Engineer: The target is a four-helix bundle protein from Bacteroidota, possibly one domain of it: MHNFRQLQIWKEGMAIAKATYLLINILPSKEKFGLISQISRCAVSVPSNVAEGSSRSSNKEFGHFLSIALGSLFELETQLLLSADLGFLTSEHIESLLTEIIQLQKKISTFKKTLI

The starting binder is a nanobody: QVQLQESGGGLVQAGGSLRLSCAASGHTSSIEGVGWFRQAPGKEREFVGAILLRFGVASYADSVKDRFTISRDNAKNTVYLEMNNLKPEDTAVYYCAAATEITVGLANEGLYDYWGQGTQVTVSS

A model of the two together, with the target as the first chain:
Amino acid sequence: MHNFRQLQIWKEGMAIAKATYLLINILPSKEKFGLISQISRCAVSVPSNVAEGSSRSSNKEFGHFLSIALGSLFELETQLLLSADLGFLTSEHIESLLTEIIQLQKKISTFKKTLI
Amino acid sequence: QVQLQESGGGLVQAGGSLRLSCAASGHTSSIEGVGWFRQAPGKEREFVGAILLRFGVASYADSVKDRFTISRDNAKNTVYLEMNNLKPEDTAVYYCAAATEITVGLANEGLYDYWGQGTQVTVSS
């Protein structure tokens, strides 16, 4: 797989990253080096690891990078929920984005199984 | 093909509130984002705010931050602009616009494929 831009999991990872970058503007500026930094790093990590994994010659290595991308999606989910628990975001701010994050977790898990 | 129709404009006193609606029809499943723009007489059209429909995430121009809120009703294919604490400087024709791609830089008018006809908002002192 040499054209990672055609992968649905990469396209959805990019879409989630863009939406996440807009969302973090709601967070208080005191979180610039806290939750803002952590959330943005996780969001970027998702499509980045999909792309890097696709450059590898073996399905085992590709699956490893997809596991890293999947882990980043779990971290992102956690950090958005934590932001809501701390009162920085409302349920309405995050519920649709969380739904898309969870769907991508499932899509990546399913895609990994095809690599065996 | 998408058609957009704004409504809810009118005359309001300074400090008051208005809610604008942007109703979409046609191939609405292709819409990924809706932006609000405004144009005062003799000025260039300026960005007000935008929402990514799938994610429910909104972004705003600094001049309206904390006073304006964008929301959506997916069942009605409608986006709302709630404008609070209105000032005479908010007087303009307000346009909604639809983009078919998720992109960065939602303030860029060139990203929007479809435009409404506009609704007048007038804020008196």

How does it sit?

Analyst: Every structure and outcome here is computed, not measured. Numbering runs sequentially along each chain, without an antibody scheme. The nanobody lies against the target's helices. From CDR2, Leu52, Phe55 and Val57 cover a nonpolar patch including target Ala15, Ala19, Leu22 and Leu23, while Arg54 forms a salt bridge with target Glu12. From CDR3, Ile102, Val104 and Leu106 rest around target Lys18 and Leu22. Framework Arg72 hydrogen-bonds to target Ser96.

Engineer: Binder Ile102 touches target Ala15 and Lys18, with a backbone hydrogen bond to the lysine. How would isoleucine 102 to valine fare?

Analyst: Likely better, so this variant becomes the parent, the design to beat. Valine keeps the same contacts with one carbon fewer. It may fit more comfortably, though the contacts don't explain the gain.

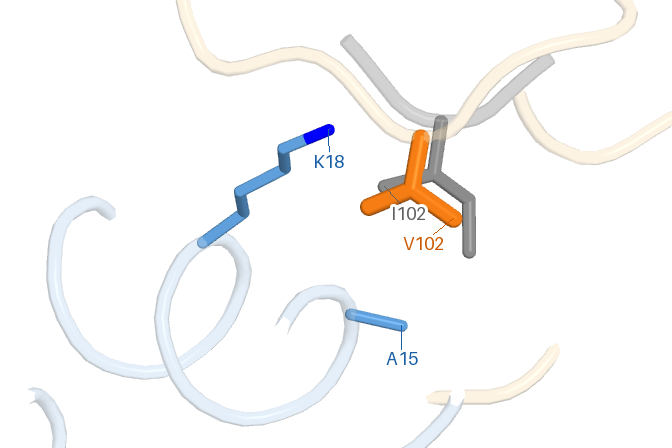
Isoleucine 102 to valine beside target Ala15 and Lys18, with the old side chain gray, the new one orange and target residues blue. Throughout, dashed lines are the polar contacts of just the one model drawn; a bond that most other predictions lack is treated as absent in the text.

Engineer: Binder Val104 lies against target Lys18 and Leu22. Does valine 104 to threonine increase binding, decrease it or leave it unchanged?

Analyst: A large decrease is predicted, and the variant finds no reliable placement. Threonine keeps valine's shape but trades a methyl for a hydroxyl, which may unsettle this parent's loop.

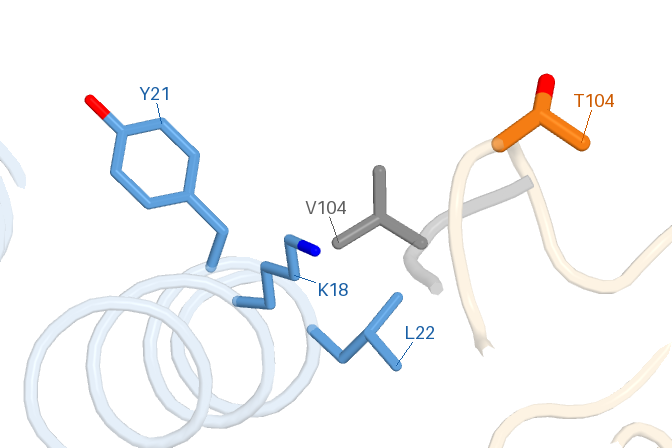
Valine 104 to threonine, overlaid on the parent's pose near target Lys18, Tyr21 and Leu22.

Engineer: Binder Leu52 rests on target Ala19 and Leu22. Which way does leucine 52 to tryptophan shift affinity?

Analyst: Sharply downward, by prediction. Tryptophan reaches target Ala15, Lys18 and Ala19 but leaves Leu22. Binder Arg54 and Val57 gain some packing, yet Val102 loses its packing on Ala15 and Lys18, and Val104 comes off Lys18. The big ring probably crowds CDR3 aside.

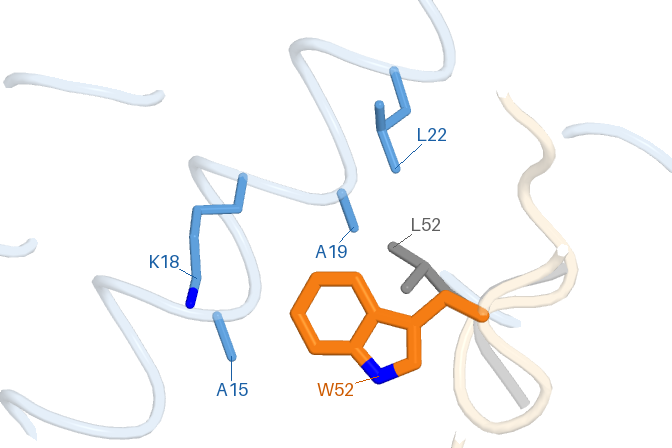
Leucine 52 to tryptophan among target Ala15, Lys18, Ala19 and Leu22.

Engineer: Binder Arg54 now pairs with target Glu12 and Glu100, and Thr103 grazes target Leu22. What do arginine 54 to valine and threonine 103 to valine do to the complex?

Analyst: They are predicted to weaken it greatly, leaving no dependable pose. Valine cannot form salt bridges, so losing the arginine is a plausible cause, but the two replacements aren't separated.

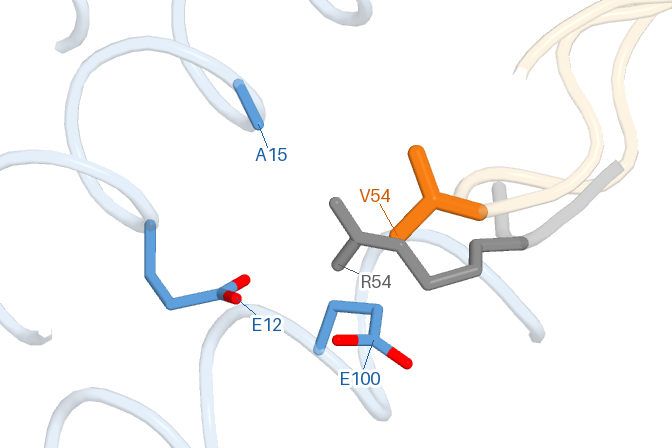
Arginine 54 to valine, overlaid on the parent's pose near target Glu12, Ala15 and Glu100.

Engineer: Binder Val102 sits on target Ala15 and Lys18. Up, down or flat after valine 102 to aspartate?

Analyst: Predicted binding goes far down. Aspartate only brushes those residues, and the backbone hydrogen bond disappears. Binder Arg54 gains packing on target Glu100, but Val104 and Leu106 both leave target Leu22. Despite the nearby lysine, this spot seems to need nonpolar packing more than an opposite charge.

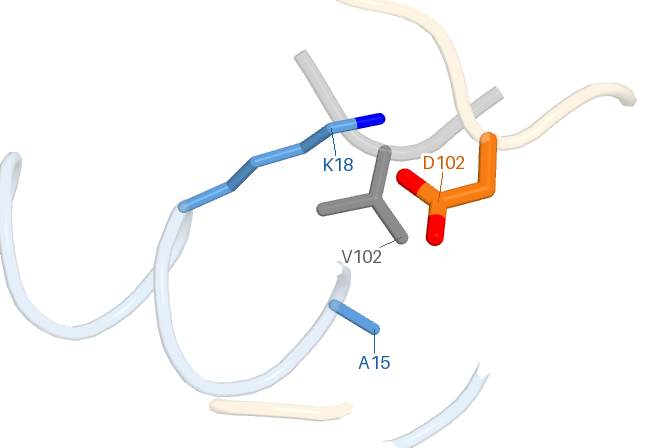
Valine 102 to aspartate beside target Ala15 and Lys18.

Engineer: Binder Val57 contacts target Leu22 and Leu23. How would valine 57 to glutamine compare with the parent?

Analyst: Likely far worse, with no convincing docked arrangement. A longer side chain ending in a polar amide is probably a poor partner for two leucines.

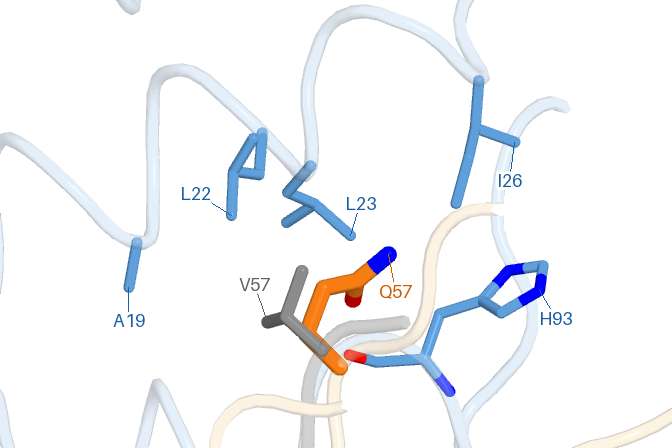
Valine 57 to glutamine, overlaid on the parent's pose near target Ala19, Leu22 and Leu23.

Engineer: Binder Leu106 also leans on target Leu22. How would you classify the effect of leucine 106 to arginine?

Analyst: As a decrease in predicted binding, clear though not drastic. Arginine makes no lasting contact with the target. Its charged tip presumably favors water, giving up the leucine-to-leucine packing.

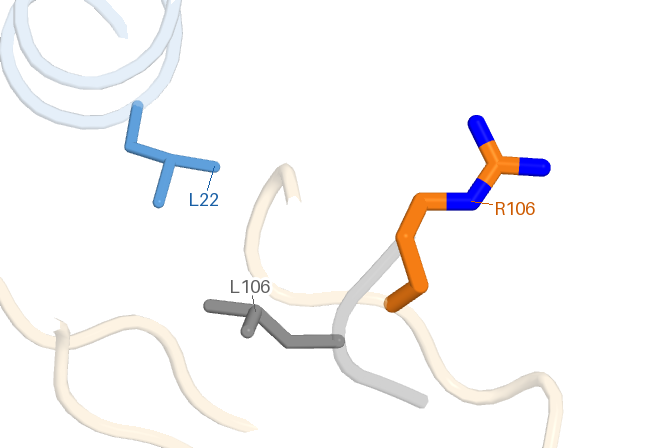
Leucine 106 to arginine near target Leu22.

Engineer: Back at binder Val102, against target Ala15 and Lys18, where does valine 102 to tyrosine take affinity?

Analyst: Affinity likely drops steeply, and no trustworthy pose emerges. The ring is probably too large for this spot. With valine ahead of isoleucine and aspartate far behind, the position appears to favor something small and nonpolar.

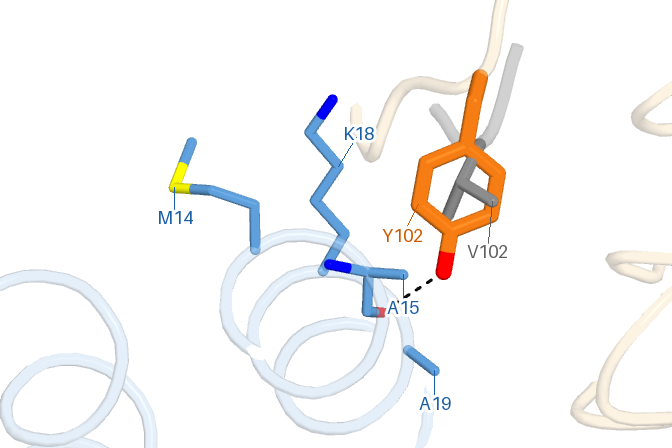
Valine 102 to tyrosine near target Met14, Ala15, Lys18 and Ala19.

Engineer: Binder Ala58 and Thr100 have no regular contact with the target. What do alanine 58 to threonine and threonine 100 to glutamate do to the strength of the complex?

Analyst: The prediction is a much weaker complex, with its placement uncertain. The contacts offer no explanation. Either replacement might disturb the shape of a binding loop.

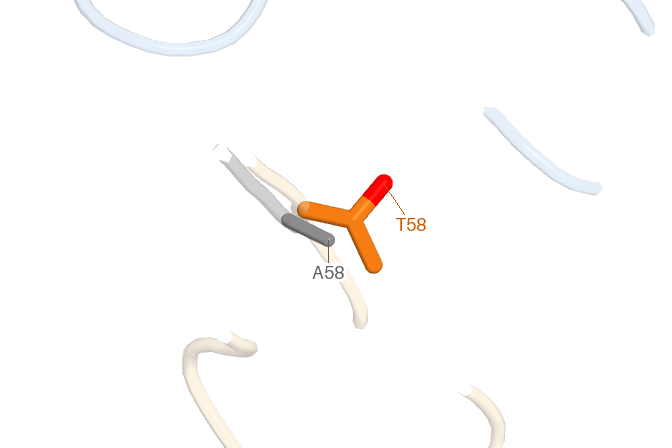
Alanine 58 to threonine, with no target residue close enough to draw.

Engineer: Binder Val104 touches target Lys18 and Leu22, while Val34 in CDR1 and Gly105 make no stable contact. Up, down or flat after valine 34 to methionine, valine 104 to threonine and glycine 105 to glutamate?

Analyst: Up, by prediction, and all three carry into the new parent. Thr104 keeps both contacts, while Met34 and Glu105 stay clear of the target. Threonine alone fared badly, so its effect evidently depends on its companions. They may support the loop's shape, but neither can be credited individually.

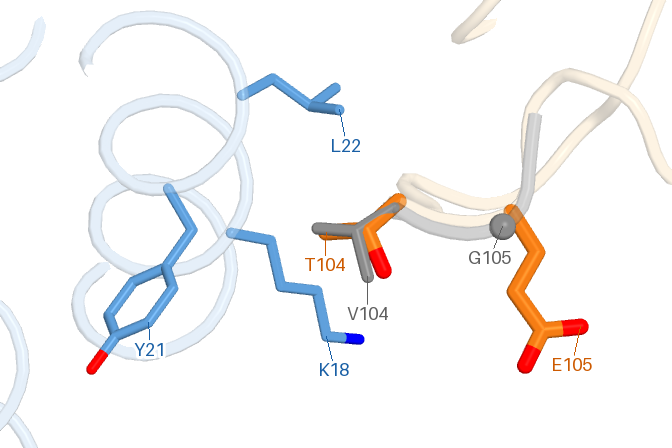
Valine 104 to threonine and glycine 105 to glutamate, with target Lys18, Tyr21 and Leu22.

Engineer: Binder Ala58 still sits off the interface. How would alanine 58 to threonine fare by itself?

Analyst: Likely on par with the parent, which stays. Threonine doesn't engage the target either. That casts suspicion on the binder's glutamate 100 in the earlier pair, although the parent has changed since then.

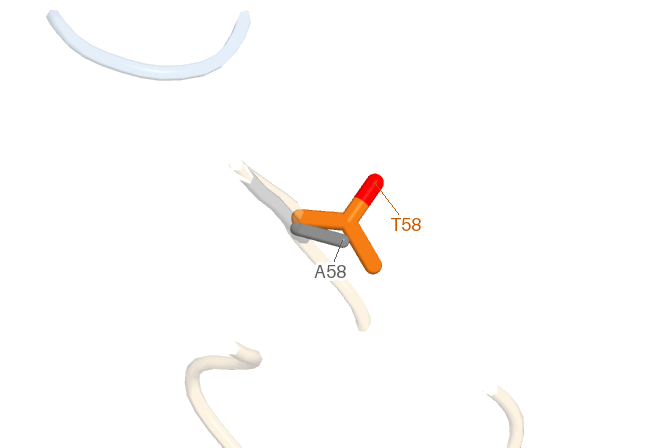
Alanine 58 to threonine, with no target residue near enough to show.

Engineer: Binder Phe55 spans target Ala15, Ile16, Ala19, Leu97 and Glu100, with a backbone-to-backbone hydrogen bond to Leu97. Binder Leu106 meets target Leu22. Is binding increased, decreased or unchanged by phenylalanine 55 to arginine with leucine 106 to alanine?

Analyst: Greatly decreased in the prediction, which yields no credible pose. One replacement brings charge to a mostly nonpolar site and the other shortens a packing side chain. Both could contribute.

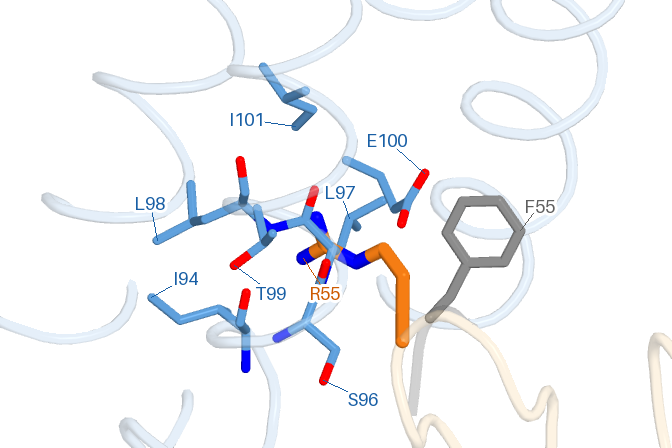
Phenylalanine 55 to arginine, overlaid on the parent's pose near target Ser96, Leu97 and Glu100.

Engineer: Binder Ala99 and Leu111, both in CDR3, lack any persistent target contact. In which direction do alanine 99 to isoleucine and leucine 111 to lysine move affinity?

Analyst: Upward; affinity likely rises, and this variant becomes the parent. Neither new residue settles against the target, so the contacts don't account for it. The pair may help hold CDR3 in a suitable shape.

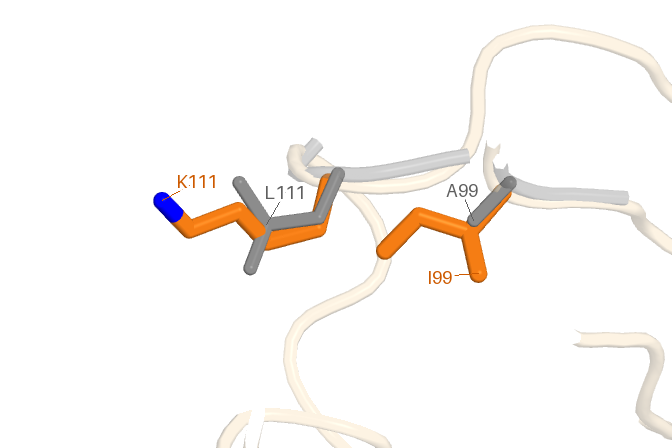
Alanine 99 to isoleucine and leucine 111 to lysine, with no target residue close enough to draw.

Engineer: Binder Phe55 holds its broad patch, Val102 sits on target Ala15 and Lys18, and Thr103 skims target Lys18 and Leu22. What happens to the complex with phenylalanine 55 to leucine, valine 102 to isoleucine and threonine 103 to asparagine?

Analyst: It is expected to weaken a great deal. Leu55 keeps the backbone hydrogen bond but loses packing on target Ile16 and Leu97. Ile102 retains valine's contacts, Asn103 only grazes Leu22, and binder Arg54 loses its salt bridge to target Glu12. Leucine may underfill the ring's space, though the reversal at 102 could also cost something.

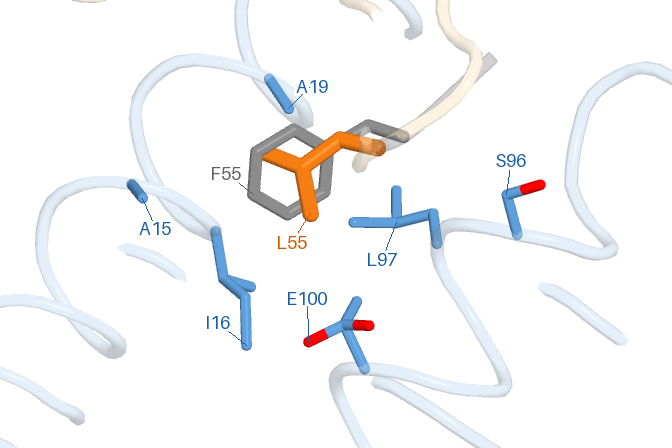
Phenylalanine 55 to leucine among target Ala15, Ile16, Ala19, Leu97 and Glu100.

Engineer: Binder Arg54 bridges target Glu12 and Glu100, Thr103 brushes target Lys18 and Leu22, and Leu106 rests on Leu22. Up, down or flat after arginine 54 to threonine, threonine 103 to glutamate and leucine 106 to isoleucine?

Analyst: Far down, by prediction, without a settled pose. The lost salt bridges are again a likely cause, but both variants lacking Arg54 also change position 103, so its role isn't isolated.

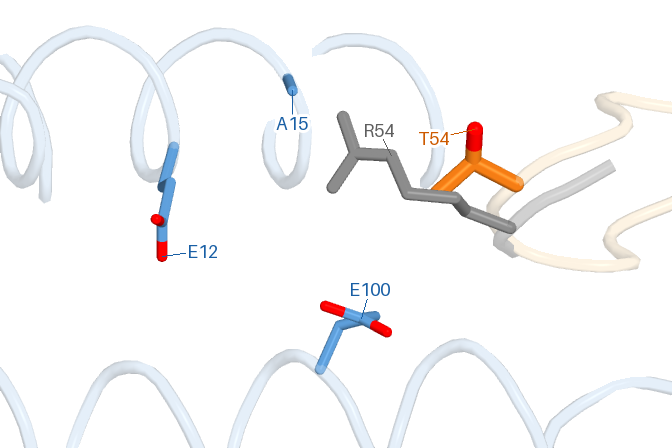
Arginine 54 to threonine, overlaid on the parent's pose near target Glu12, Ala15 and Glu100.

Engineer: Which design comes out best overall?

Analyst: The one carrying Met34, Ile99, Val102, Thr104, Glu105 and Lys111. Its modelled interface is confident, and it is predicted to bind far better than the start: QVQLQESGGGLVQAGGSLRLSCAASGHTSSIEGMGWFRQAPGKEREFVGAILLRFGVASYADSVKDRFTISRDNAKNTVYLEMNNLKPEDTAVYYCAAITEVTTELANEGKYDYWGQGTQVTVSS

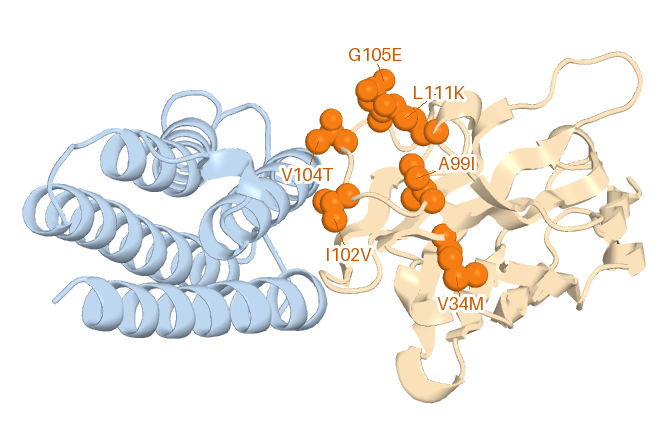
The final complex, with the target pale blue, the binder pale orange and side chains that differ from the start as orange spheres.

Engineer: So what does this target want from a binder?

Analyst: The predictions favor closely fitted nonpolar side chains on its helical face. That means binder Leu52 on target Ala19 and Leu22, Val57 and Leu106 against the target's leucines, and a small valine at 102 on Ala15 and Lys18. Position 104 takes a short branched residue, with threonine favored only alongside Met34 and Glu105.

They also support keeping the Phe55 ring across target Ile16 and Leu97, and the positive Arg54 between target Glu12 and Glu100, though neither is changed alone. Binder Arg72's hydrogen bond to target Ser96 persists but goes untested.

They disfavor bulky rings at 52 and 102, charge at 102 and 106, and a polar amide at 57. Residues outside the interface also deserve attention, since several replacements carried forward make no steady contact with the target.